Changing a nanobody against a DUF2384 protein

The target is a DUF2384 domain-containing protein from Vibrionaceae: MYASAYQMLSGTKVKIGSVPEILSIIRTGLPVSILDNGTELLGVNKTEYAQLIGANLRSIQRKQQTSGKLSPTSSEHALMLAELVRLADEYFKDREATLRWLNRPSLAFGNCSPLSVCDTVTGINMAMEEINKMKYGLTA

The starting nanobody, numbered sequentially along its chain: QVQLVESGGGLVQPRGSLRLSCAASGFTIDDAMMSWYRQAPGKEREMVSTITALGKYINYSDSVKGRFTISRDNAKNTVYLHMNSLKPEDTAVYYCNAFRRGLDPWGQGTQVTVSS

The predicted pose of the binder on its target:
Amino acid sequence: MYASAYQMLSGTKVKIGSVPEILSIIRTGLPVSILDNGTELLGVNKTEYAQLIGANLRSIQRKQQTSGKLSPTSSEHALMLAELVRLADEYFKDREATLRWLNRPSLAFGNCSPLSVCDTVTGINMAMEEINKMKYGLTA
Amino acid sequence: QVQLVESGGGLVQPRGSLRLSCAASGFTIDDAMMSWYRQAPGKEREMVSTITALGKYINYSDSVKGRFTISRDNAKNTVYLHMNSLKPEDTAVYYCNAFRRGLDPWGQGTQVTVSS
């Protein structure tokens, strides 16, 4: 489910093979150290990334000094954002195109960027759906 | 003032090498994806190479893969394109771009000419 997204976000090659493993990771919380990889994946600054995952940047920075964890909800949100990038990369086959798409206003999103609605789970799902429409060539 | 300035272009013989530099001012490249593009006369601008902020993702166009290497030096606020085994087809103006949310500056370009 999130195996490749977890590798992208954590920067590890650890394979997650089961639903219980994924749930355990989410419930435990991702290490706050994923912040750097998260910002790189989305083409945003640290403040914007924290806001997208429903976290406080100041709290994350404090936790970085103590190897702290994100909340379960912020951790799942971070994994969903990474999964969005993975799907977009599969379609565009070019990280540059993925980052530009995520961060540029489009008519499909009411002249907002896809990423601007991704502070909600609904918005992330809308962005994934838009990738799927583009992937499978939905005819008008 | 946000600015990118390319340098290192020039005239080179086939199979020669060049190193292009792109120096940023008015912002730091630390959190930006850096890219090189090129535009030959009568052609559209095309991507040559990209490198993400942490350097974890690097891409090359098929036409330059194996011959060109992108690198970044965040301490010098500079990105490089090392070009080897140059061909006449590589003749173009080379442009640097930095990209993140709210930031999309382009340089004015540096001419690379590979003689016949």

All structures and effects on binding here are computed rather than measured, so they may be mistaken.

1. What does L54→G do in the binder's CDR2? It is expected to hurt, so leucine stays. L54 rests against target D36 and E40 and makes a backbone hydrogen bond to E40, whereas glycine only grazes E40. Elsewhere, binder R101 loses its contact with target N103. The leucine probably both covers this part of the target helix and steadies the loop, which glycine would leave more flexible.

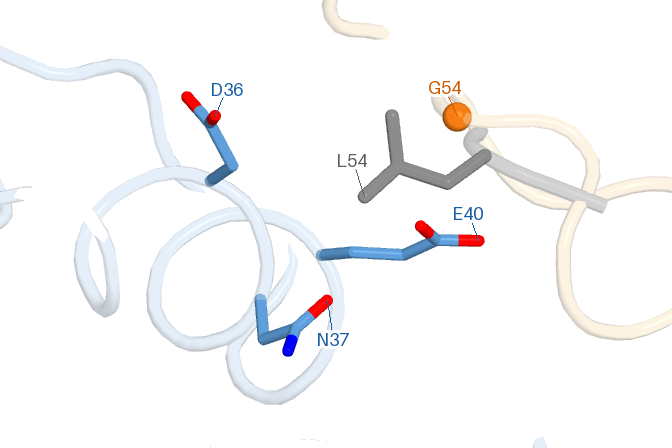
Binder L54→G beside target D36, N37 and E40, with the old side chain gray, the new one orange and target residues blue. The close-ups each come from a single predicted structure, whose polar contacts are dashed; a bond that most other predictions lack is treated as absent in the text.

2. How do S35→E in CDR1 and R101→Q in CDR3 fare together? The mutant ranks far lower and is dropped. Binder S35 lies at the edge of target E96, while binder R101 forms a backbone-to-backbone hydrogen bond with target G43 and leans on V44 and N103. The mutant has no reliably predicted position on the target. Glutamate may repel E96, and glutamine may cover less surface than arginine, but their effects cannot be separated.

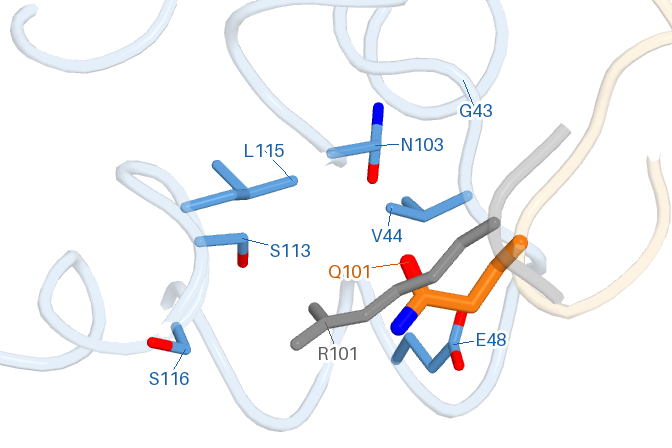
Binder R101→Q, overlaid on the earlier pose, near target G43, V44 and N103.

3. What if the binder takes M33→R and K56→Y? This is predicted to be very damaging, and the starting design stands. M33 lies against target E96 and L99, and K56 hydrogen-bonds to target N37 while touching E40. No dependable complex emerges for the mutant. Arginine may be a poor neighbor for the hydrophobic L99, and tyrosine removes a positive charge beside E40; either could contribute.

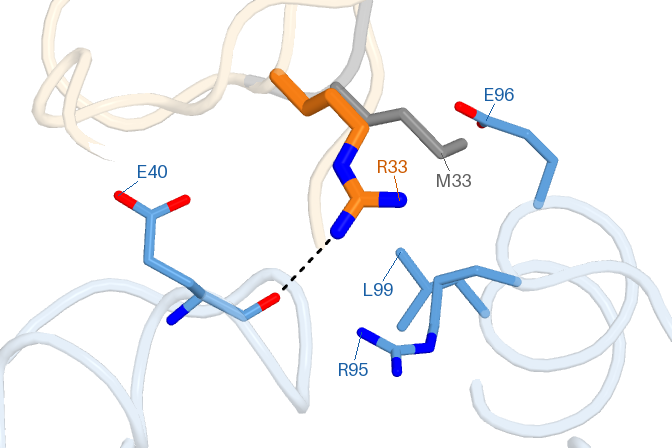
Binder M33→R with target E40, R95, E96 and L99.

4. What comes of T52→S in CDR2? It is predicted to be advantageous, and the mutant becomes the best design so far. Both threonine and serine sit against target E40 and hydrogen-bond to it, so the contacts do not explain the gain. Serine keeps a hydroxyl suited to a carboxylate, and shedding the methyl group may let the loop settle more easily.

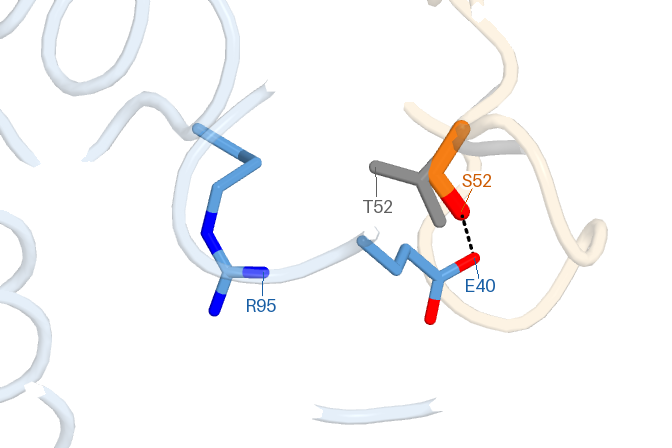
Binder T52→S next to target E40 and R95.

5. Where do D30→S and M33→L, both in CDR1, leave the design? It ranks higher, and both changes are carried forward. Binder position 30 has no lasting contact with the target as either residue. L33 keeps methionine's contacts with target E96 and L99 and also reaches R95. A branched, less flexible hydrophobic side chain may fit well against L99 and the carbon stems of the charged residues, although neither change is tested alone.

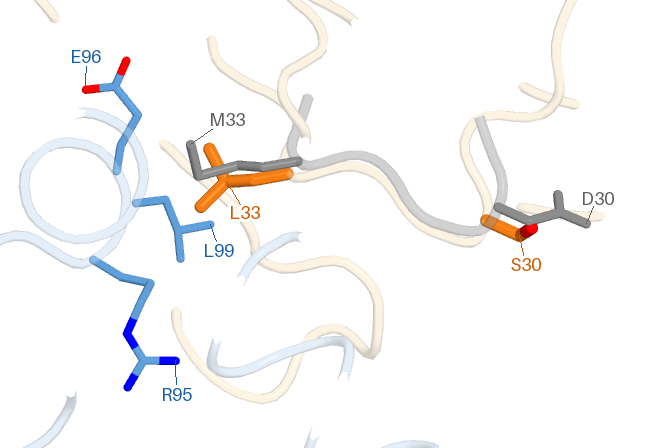
Binder M33→L and D30→S, shown with target R95, E96 and L99.

6. How does the binder respond to S35→D with Y57→L? The pair is expected to hurt badly and is not kept. In the best design so far, S35 just brushes target E96, and Y57 spreads across target E40, L41 and R95. The mutant cannot be placed with confidence. As in mutant 2, an acid at position 35 may repel E96, but losing the broad tyrosine ring could matter as much.

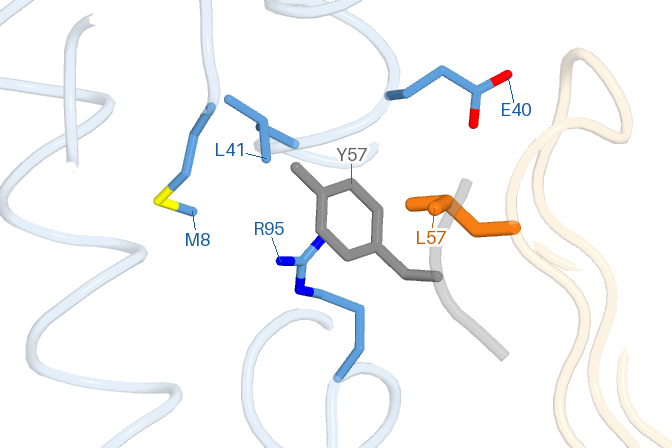
Binder Y57→L among target M8, E40, L41 and R95.

7. What about Y57→F in CDR2 alongside F99→H in CDR3? The mutant ranks much lower, so both original rings stay. Binder Y57 covers target E40, L41 and R95, and binder F99 meets target L99, R100 and N103. The new contacts are too uncertain to read. Phenylalanine lacks tyrosine's hydroxyl, and the smaller, more polar histidine may suit the target's leucine and arginine less well, but the loss cannot be assigned to either.

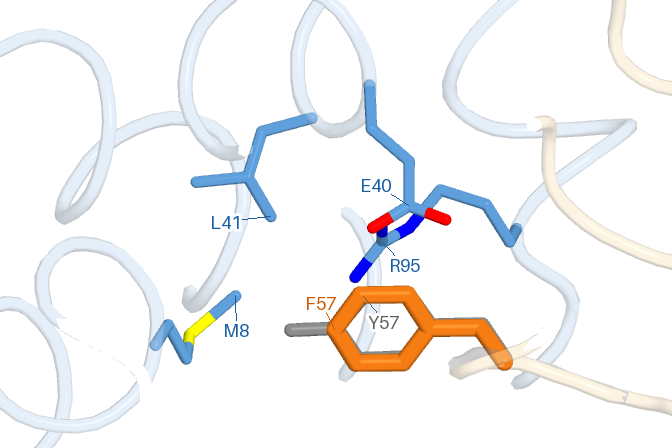
Binder Y57→F, superimposed on the earlier pose, with target M8, E40, L41 and R95.

8. What follows from T50→G and A53→S in CDR2? They are predicted to be strongly damaging and are discarded. Binder T50 presses against target E96, and glycine gives up that contact. Position 53 only skims target E40, whether alanine or serine. The lost threonine contact, perhaps with a loosened strand beneath the loop, is a plausible cause, though an effect of the serine cannot be excluded.

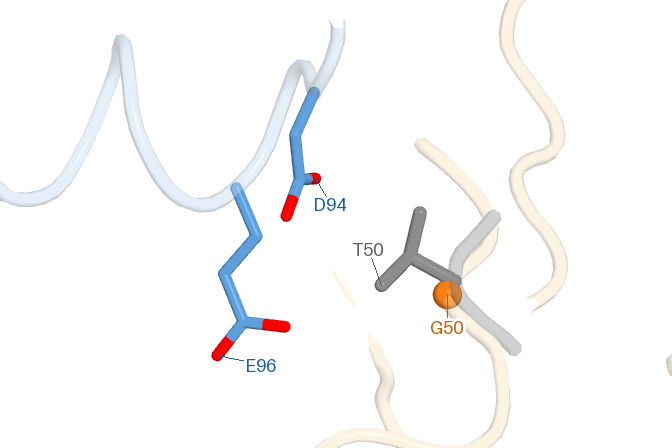
Binder T50→G near target D94 and E96.

9. How does F99→P fare on its own in CDR3? It ranks far lower, and phenylalanine remains. The binder's ring lies against target L99, R100 and N103, while the proline mutant yields no trustworthy arrangement. Proline offers less surface, restricts the backbone and removes an amide hydrogen. The result suggests that the ring, the local backbone shape or both are important.

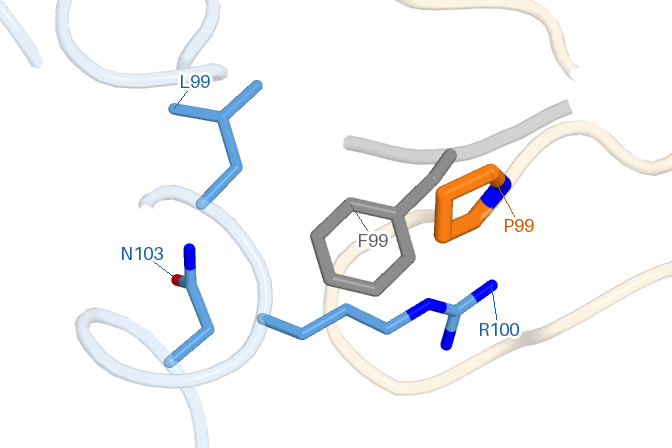
Binder F99→P, laid over the earlier pose, facing target L99, R100 and N103.

10. What happens with L33→T in CDR1 and D104→E in CDR3? Together they are expected to hurt a great deal, and neither is adopted. Binder L33 nestles against target R95, E96 and L99, and binder D104 forms a salt bridge with target R100. How the mutant would sit is unresolved. Threonine supplies less hydrophobic surface, while glutamate keeps the charge but holds it farther out, which might misalign the bridge.

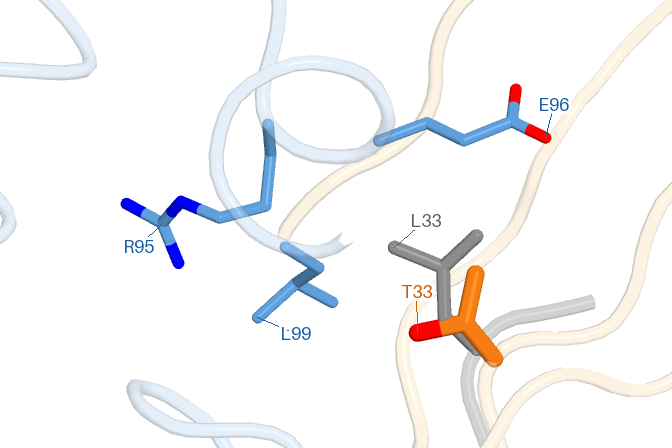
Binder L33→T beside target R95, E96 and L99.

11. What is the effect of S52→R with L54→Y in CDR2? It is predicted to be severely damaging, leaving the best design so far in place. Binder S52 and the backbone of L54 hydrogen-bond to target E40, and L54 also touches target D36. The mutant finds no convincing fit. Arginine could in principle pair with E40, but these larger side chains may crowd a loop that already wraps closely around it.

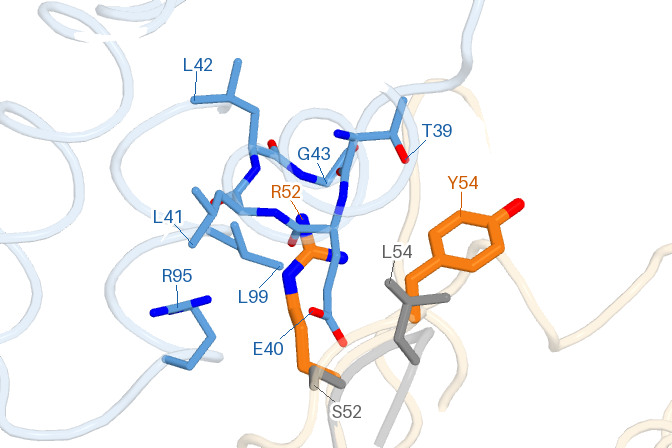
Binder S52→R and L54→Y, overlaid on the earlier pose, near target T39, E40, L41 and R95.

12. What does K56→R bring to CDR2? It is expected to help, and it joins the best design so far. Lysine hydrogen-bonds to target N37 and meets E40 through packing and a backbone hydrogen bond. Arginine instead lies along N37 and E40, forms a salt bridge with E40 and hydrogen-bonds to the backbone of target M8. Its longer reach and broad guanidinium group probably let it engage the acid and a separate target helix at once.

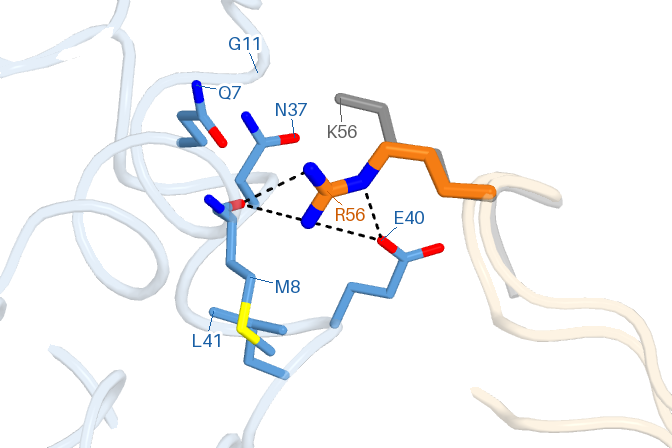
Binder K56→R with target Q7, M8, N37 and E40.

13. How do the neighboring binder changes R56→L and Y57→S compare with that design? The mutant ranks far lower and is set aside. R56 links to target M8, N37 and E40, and Y57 rests on target E40, L41 and R95. No reliable model shows what replaces these contacts. Leucine cannot form a salt bridge and serine cannot span the ring's footprint, so both polar bonding and packing probably suffer.

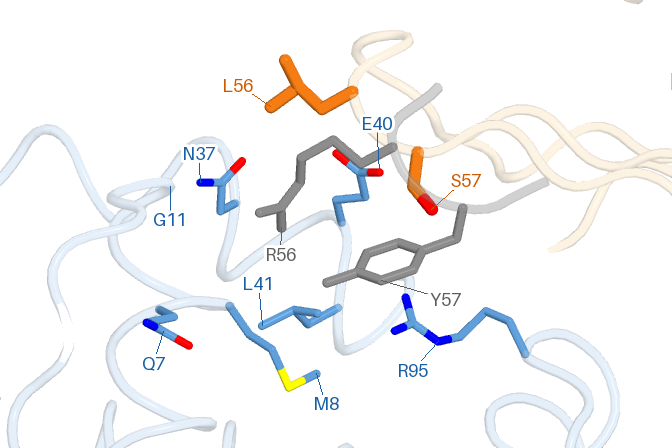
Binder R56→L and Y57→S among target M8, N37, E40, L41 and R95.

14. What if L33→K is combined with D104→W? The combination is predicted to be highly damaging and goes no further. Binder L33 contacts target R95, E96 and L99, and binder D104 pairs with target R100, but the mutant's placement is uncertain. Lysine may put a charge where hydrophobic packing is preferred, as arginine may in mutant 3, while tryptophan replaces R100's acidic partner with a bulky neutral ring.

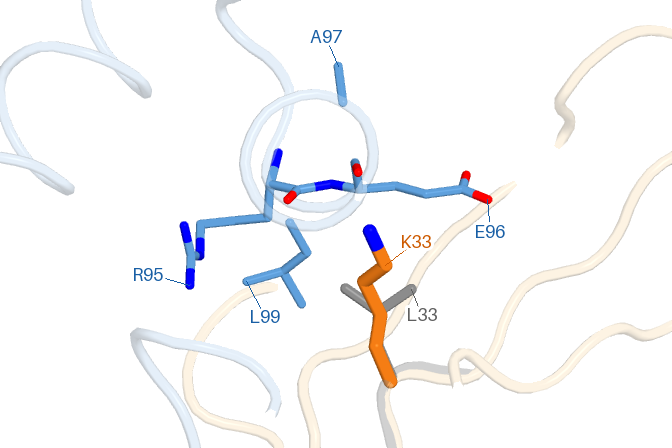
Binder L33→K, superimposed on the earlier pose, beside target R95, E96 and L99.

15. What does N59→S do in CDR2? It is predicted to be tolerated, ranking about level, and the best design so far keeps its asparagine. Neither residue holds a steady contact with the target, which probably explains why exchanging one small polar side chain for another matters little.

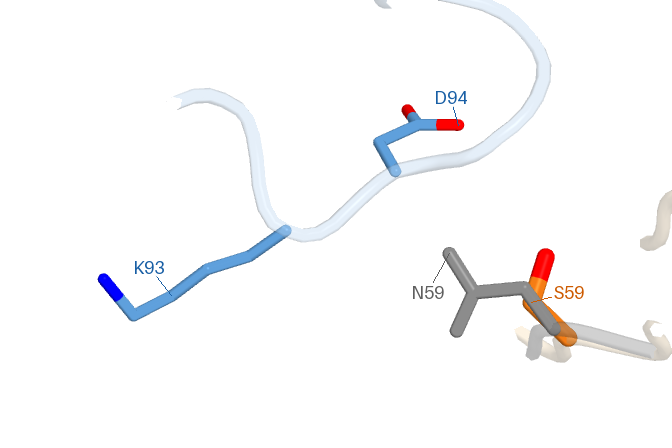
Binder N59→S with target K93 and D94.

16. How does D104→S fare alone in CDR3? It ranks lower, so aspartate is retained. The salt bridge from binder D104 to target R100 shrinks to a glancing contact with serine. Because this change stands alone, it suggests that the bridge itself is useful, though it does not show how much position 104 contributes to the larger losses of mutants 10 and 14.

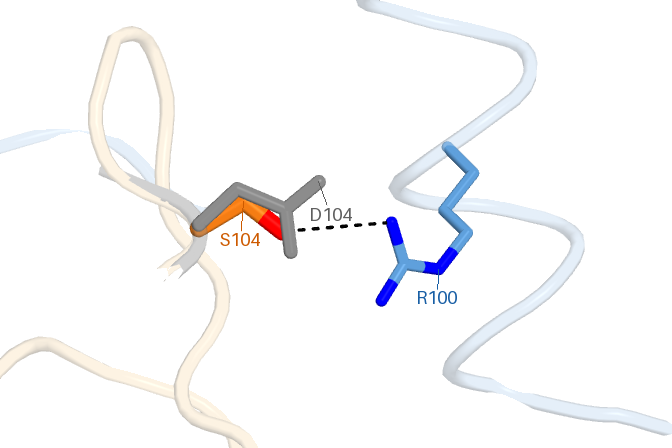
Binder D104→S opposite target R100.

The best design overall carries D30→S, M33→L, T52→S and K56→R. It ranks far higher than the start, and its interface is predicted with confidence.

Its sequence is: QVQLVESGGGLVQPRGSLRLSCAASGFTISDALMSWYRQAPGKEREMVSTISALGRYINYSDSVKGRFTISRDNAKNTVYLHMNSLKPEDTAVYYCNAFRRGLDPWGQGTQVTVSS

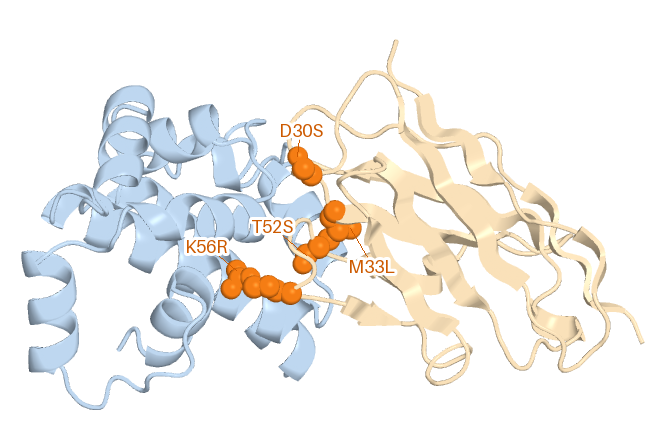
The final complex, with the target pale blue, the binder pale orange and side chains that differ from the start as orange spheres.

What does this target want from a binder? The predictions favor a CDR2 that wraps around target E40, with a small hydroxyl side chain at binder position 52, leucine at 54, backbone hydrogen bonds from 54 and 55, and arginine at 56 to pair with E40 and reach target M8. Binder Y57 extends this patch over target L41 and R95.

Along the target helix bearing R95, E96, L99 and R100, they favor hydrophobic packing from binder L33 and F99, with aspartate at 104 to pair with R100. The model also retains hydrogen bonds from binder Y37 to target E96, binder N97 to target R100, and the backbone of binder R101 to target G43, although none is tested in isolation.

The predictions argue directly against glycine at binder position 54, proline at 99 and serine at 104. With less certainty, because the changes come in pairs, they discourage acids at 35, charged or polar residues at 33, glycine at 50, extra bulk at 52 and 54, losing the positive charge at 56, and replacing Y57.